Interviewer: This site on a DUF177 domain-containing protein from Bacteroidota poses a mixed chemical problem: a nanobody has to cover hydrophobic side chains while satisfying the acids, amides and backbone groups around them.

The target sequence is: MEKLSTYNIAFKGLKEGNHLFDYHIRNSFFELFENSLIEEAEADVTISLEKRNTFMSLHLALKGSARLTCDRCLDQYDQEIANKADLIIKFGDSGYEDSDEVIWLHPEDYQFNVAQIIYDYIVLGIPLKHIHPDRQDGSSECNPEMLEKLKEYSPLHEGKGDQRWIQLKNLLNNN

The starting nanobody is: EVQLVESGGGVVQPGGSLRLSCVASRISSYINMMAWYRQTPGNQRDWLATIFFNGLTSYADSVKGRFTVSRDNAKNTVYLQMNSLRPEDTALYYCRDEVNDYWGQGTLVTVSS

Modelled complex:
């Protein structure tokens, strides 16, 4: 059973220096969030935490895939995901400006949870248009019958992404 | 020191609604994982709902569809909207920082005719 506490990093007991944390994200990770837009995905995530005297640096790298519905042909496809992030973790009063690149923790905090960060960077690694990638020869992997239907429509008649994805990615773009 | 202060508890009839609030005492904007729990005498605290900074949520089966957790990050406040209240919902309600174990003192909800 997936637990949110698996994603706690107890930084207070760590020596200064670099620490690596590896996560294998599977479908069960997304079941922890009832309102998740992602249901089927796998990703390998590495978090490198450099602990220093007065702050920490967090580097996240992830690679994986998500099963999505193609907006053009309506068949399922596997969307490759890759993303990276660099974050600074500071301790102090949060009266400073919020920033996507800086996370303020309270001086009494002893751990930090990375589940939301992992989720956010998976979402940010998925394009807004969910369509089959092109093959090496430039042809579409989409259902040929659907491609013929698209030729019948005007150039302005494109599949639209799920509005919830657009709203979520807009909120997360400050990351 | 971090303090969490719950409010909004009270007495309500079955079928009624209440909205609880949990305010963090510092202006710190990073309230990563906040949760609501409730407790009846002689029992452990029961988890009800969790909300993340980005709005992701999770609910216990016992309250799905009746309770909604939300947050206002500008006010460092988390809310629990409780609808269709039942006598079994009578309890002391707590908010908690799930990551660093900060607890509020609780707010009492009584559901009775």

How do they meet?

Designer: The binder's CDR2 lies against target Phe33, Asn35 and Gln116, CDR3 follows Asp109 to Asn113, and CDR1 reaches Leu4 and Ile103. Numbering is sequential along each chain, with no antibody scheme. All structures and outcomes here come from computation, not measurement.

Interviewer: What happens with binder Ser58 to Ile, in CDR2?

Designer: The variant scores far below the start. Serine only grazes target Leu32 and Glu34, and with isoleucine no reliable complex is predicted. Those faint contacts don't explain the drop.

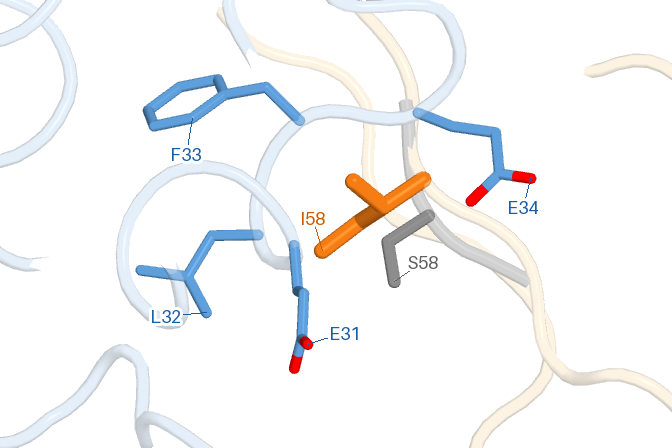
Ser58 to Ile, with the old side chain gray, the new one orange, and target Leu32, Phe33 and Glu34 blue. These views use one predicted model apiece and draw its polar contacts as dashes; the text goes by what most predictions agree on, which may be fewer bonds.

Interviewer: And Tyr102 to Asn, in CDR3?

Designer: Predicted affinity decreases sharply. Tyrosine hydrogen-bonds to both the backbone and side chain of target Asp109. The variant's placement is uncertain, but asparagine may be too short to do likewise.

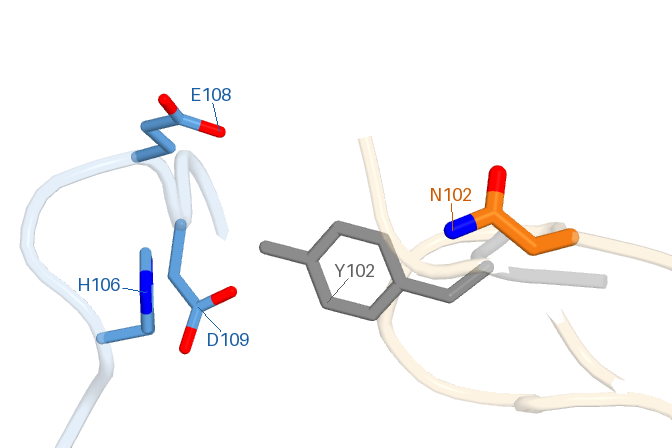
Tyr102 to Asn, beside target His106, Glu108 and Asp109.

Interviewer: What about its neighbour, Asp101 to Gly?

Designer: That is predicted to be strongly deleterious. Aspartate hydrogen-bonds to target Tyr110. Glycine removes the side chain and may loosen CDR3, which could explain why no clear binding mode emerges.

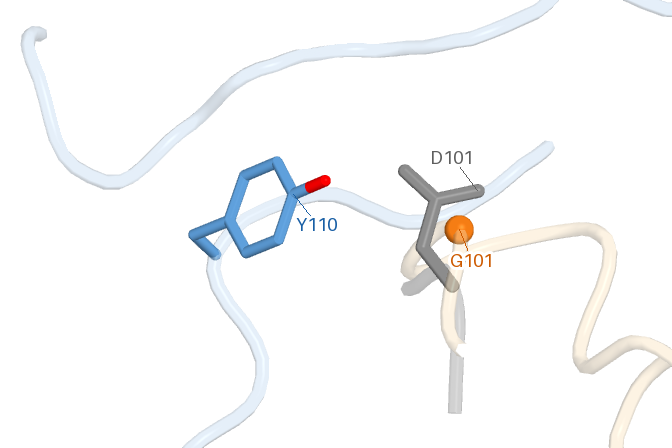
Asp101 to Gly, beside target Tyr110.

Interviewer: How does Leu56 to Ile fare in CDR2?

Designer: It scores far below the start. Leucine rests against target Phe33, Asn35 and Tyr119, whereas the variant has no dependable pose. Isoleucine is similarly hydrophobic but branches nearer the backbone, so shape probably matters here.

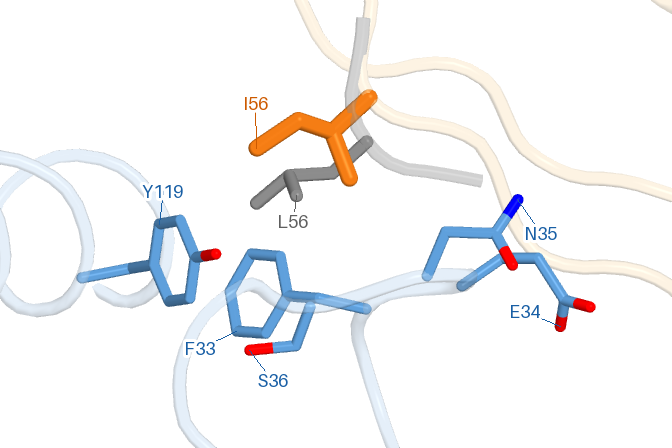
Leu56 to Ile, among target Phe33, Asn35 and Tyr119.

Interviewer: And Arg26 to Leu, in CDR1?

Designer: Predicted affinity decreases greatly, so the start remains the running best. Arginine only brushes target Asp93 and His106, and the variant cannot be placed reliably. Losing positive charge near an acidic surface may matter, though the contacts leave that open.

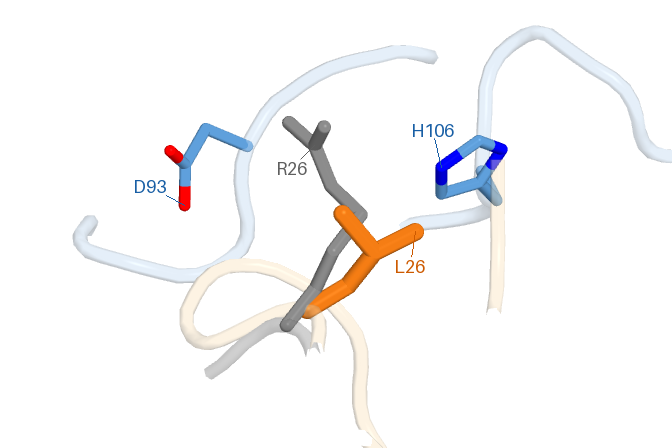
Arg26 to Leu, overlaid on the earlier pose near target Asp93 and His106.

Interviewer: What does Met33 to Tyr do in CDR1?

Designer: It scores far above the start and becomes the running best. Both side chains lie against target Leu4 and Asn113, but a rigid ring may fill that space better. Elsewhere, binder Arg26 gains a salt bridge to target Asp109, and binder Ile31 gains a backbone-to-backbone hydrogen bond with Asn113. Binder Tyr102 loses its bond to the Asp109 backbone.

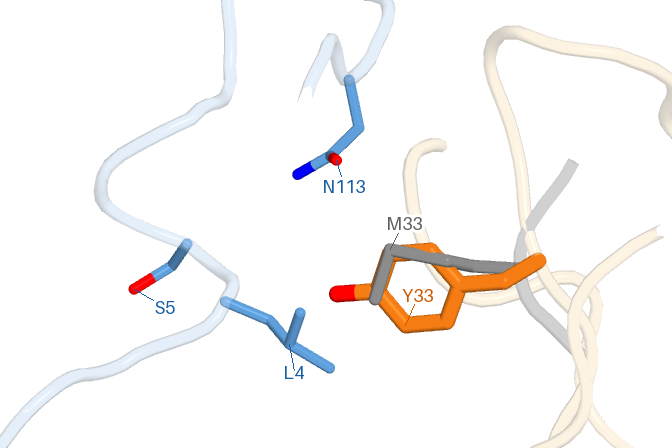
Met33 to Tyr, beside target Leu4, Ser5 and Asn113.

Interviewer: From there, what about Tyr33 to Arg with Asn100 to His?

Designer: Together they are predicted to be strongly deleterious. They replace the ring against target Leu4 and a CDR3 asparagine that hydrogen-bonds to target Asp109 and the backbones of Tyr110 and Gln111. No convincing complex results, and either substitution could be responsible.

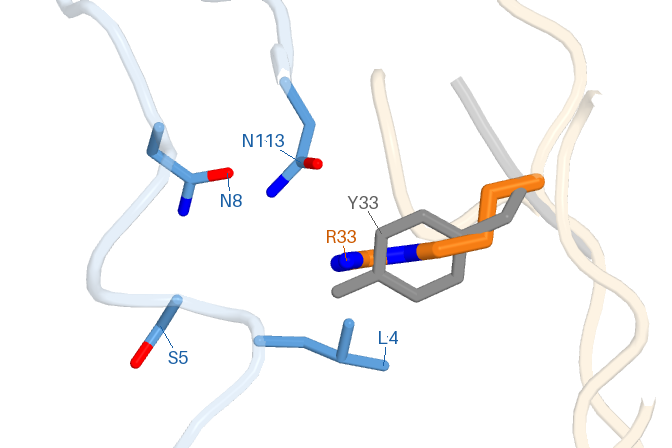
Tyr33 to Arg, overlaid on the earlier pose near target Leu4, Asn8 and Asn113.

Interviewer: And Ser29 to Leu, in CDR1?

Designer: Predicted affinity decreases steeply. In the running best, serine sits against target Asp98 and hydrogen-bonds to it. The variant's pose is unresolved, but bulky, nonpolar leucine probably makes a poor neighbour for that carboxylate.

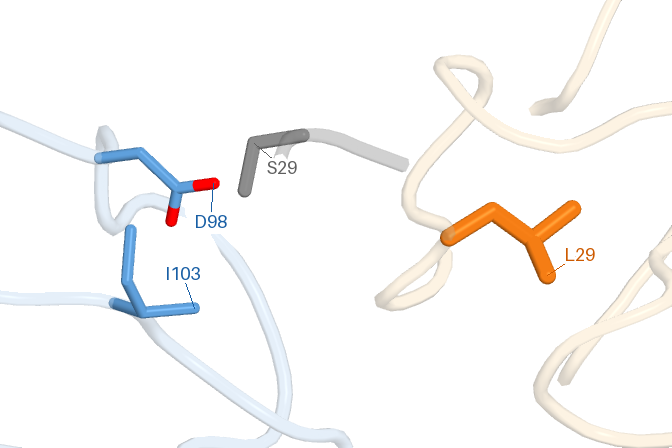
Ser29 to Leu, overlaid on the earlier pose near target Asp98 and Ile103.

Interviewer: What of Ile31 to Gln in CDR1, with Val99 to Met in CDR3?

Designer: The pair scores far below the running best. Isoleucine nestles against target Ile103, Leu105 and Phe112, and valine against Gln111, Phe112 and Asn113, each also making a backbone hydrogen bond. The variant has no trustworthy pose. Glutamine may be too polar, or methionine too long, but their effects aren't separated.

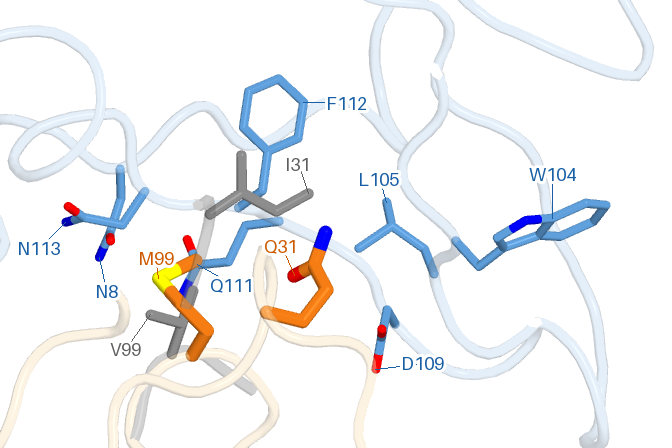
Ile31 to Gln and Val99 to Met, overlaid on the earlier pose near target Leu105, Gln111, Phe112 and Asn113.

Interviewer: How about Asn100 to Trp alone?

Designer: It is predicted to be highly deleterious. Asparagine's small amide both donates and accepts hydrogen bonds, suiting its network along target Asp109 to Gln111. A bulky indole probably cannot reproduce that, and the binding mode becomes uncertain.

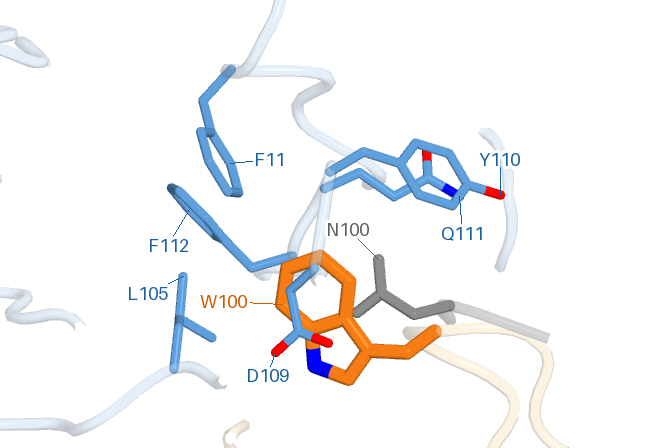
Asn100 to Trp, overlaid on the earlier pose near target Asp109, Tyr110 and Gln111.

Interviewer: And Tyr33 to Phe with Ser58 to Ile?

Designer: That combination is predicted to be about neutral and isn't carried forward. Phenylalanine keeps the contacts with target Leu4 and Asn113, while isoleucine now leans on Leu4, Leu32 and Phe33. Binder Thr57 gains a hydrogen bond to target Asn35, but binder Arg26 loses its salt bridge. Ile58 is tolerated here, unlike with Met33, so its effect seems to depend on position 33.

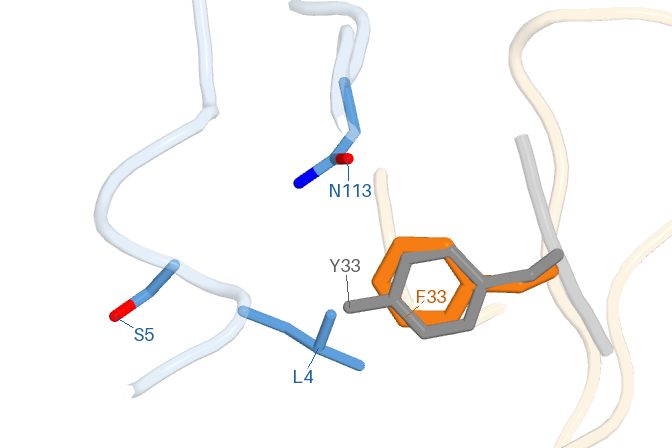
Tyr33 to Phe, beside target Leu4, Ser5 and Asn113.

Interviewer: What about Phe52 to Gly with Asn54 to Ser, both in CDR2?

Designer: Predicted affinity decreases sharply. Phenylalanine covers target Leu4, Phe33 and Gln116, while asparagine hydrogen-bonds to Asp120 and, through its backbone, Gln116. With both shortened, no reliable arrangement appears. Lost contacts or glycine's flexibility could contribute.

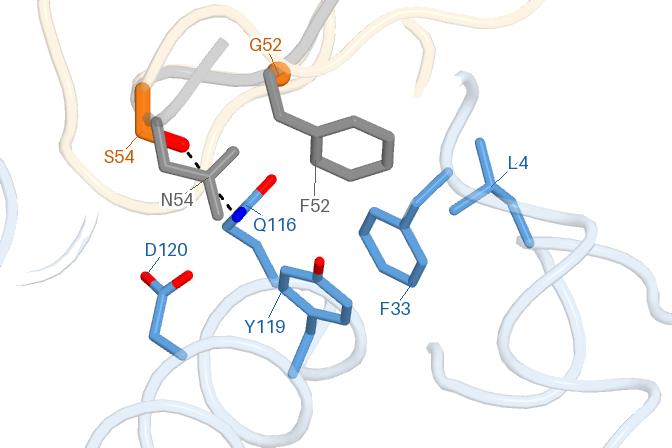
Phe52 to Gly and Asn54 to Ser, near target Leu4, Phe33, Gln116 and Asp120.

Interviewer: And Gly55 to Arg, in the same loop?

Designer: It scores far below the running best. Glycine's backbone hydrogen-bonds to target Asn35, whereas arginine merely skims Asn35 and Leu171. The binder also loses the Arg26 salt bridge and Val99's packing against target Asn113. Perhaps the loop needs a conformation that favors glycine.

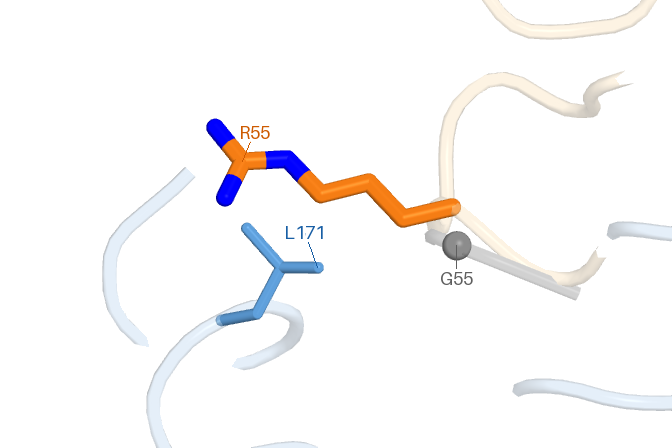
Gly55 to Arg, with target Leu171.

Interviewer: What does Arg26 to Thr do?

Designer: It is predicted to be deleterious. Threonine touches and hydrogen-bonds to target His106 but gives up the Asp109 salt bridge. Binder Tyr102 regains its bond to the Asp109 backbone, while binder Tyr59 loses contact with target Glu34. As with leucine here, the missing charge may be the cost.

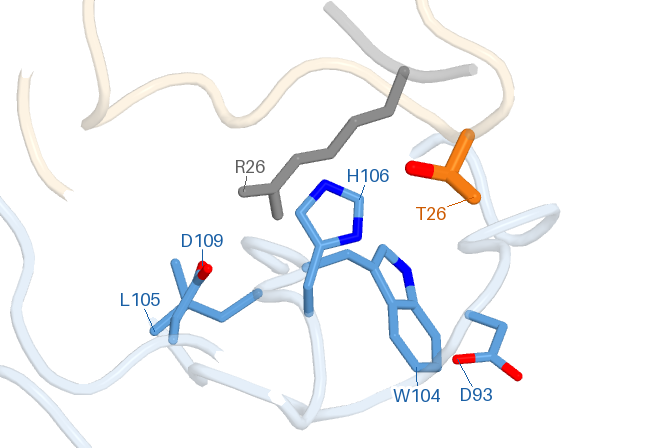
Arg26 to Thr, near target Asp93, His106 and Asp109.

Interviewer: And Tyr33 to Thr with Ser58 to Ile?

Designer: Predicted affinity decreases greatly. Tyrosine lies against target Leu4 and Asn113, serine hardly meets Leu32 and Glu34, and their replacements yield no credible complex. Since Ile58 is tolerated alongside binder Phe33, losing the aromatic ring is the likely problem.

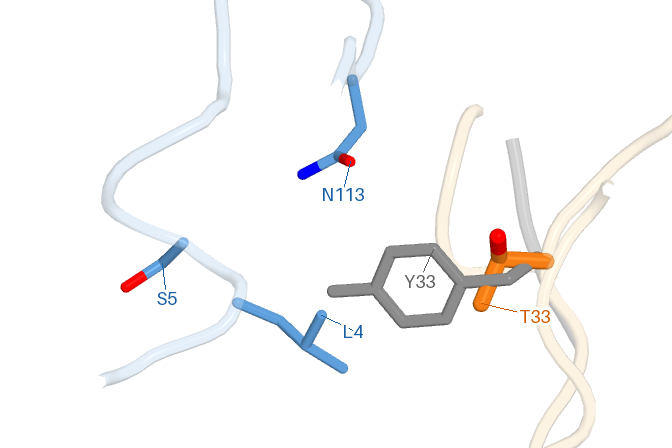
Tyr33 to Thr, overlaid on the earlier pose near target Leu4, Ser5 and Asn113.

Interviewer: What about Ile31 to Leu with Phe52 to Ser?

Designer: This variant scores above the running best and replaces it. Leucine keeps target Ile103, Phe112 and the backbone bond with Asn113, trading Leu105 for Ile89. Serine exchanges phenylalanine's packing for a hydrogen bond to target Gln116, and binder Leu56 loses contact with target Asn35. The gain could reflect better hydrophobic fit, the new polar bond, or both.

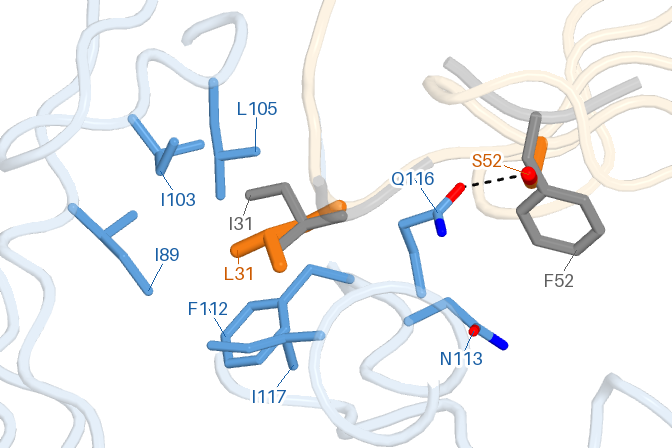
Ile31 to Leu and Phe52 to Ser, near target Ile89, Ile103, Phe112 and Gln116.

Interviewer: Which design is best overall?

Designer: The one carrying Ile31 to Leu, Met33 to Tyr and Phe52 to Ser. It scores far above the start, with a confidently predicted interface.

Its sequence is: EVQLVESGGGVVQPGGSLRLSCVASRISSYLNYMAWYRQTPGNQRDWLATISFNGLTSYADSVKGRFTVSRDNAKNTVYLQMNSLRPEDTALYYCRDEVNDYWGQGTLVTVSS

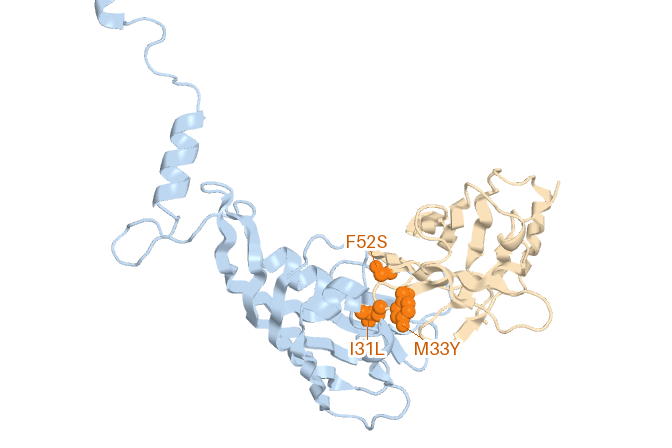
The whole final complex, with the target pale blue, the binder pale orange, and binder side chains Leu31, Tyr33 and Ser52 as orange spheres.

Interviewer: So what does this target want from a binder?

Designer: Most clearly, the predictions favor an aromatic ring at binder position 33, against target Leu4 and Asn113. In the final design, that tyrosine also hydrogen-bonds to the target's Ser5 backbone. They also favor leucine at 31, against the hydrophobic strand residues, together with serine at 52, facing target Gln116.

Around that core, they favor keeping binder Arg26, Asn100 and Tyr102 as partners for target Asp109, along with small, polar Ser29 and Asp101. In CDR2, they favor glycine at 55 and leucine's shape at 56, with Asn54 retaining its bond to target Asp120. They argue against bulk at binder positions 29, 55 and 100, removing the charge at 26, and isoleucine at 58 without an aromatic residue at 33.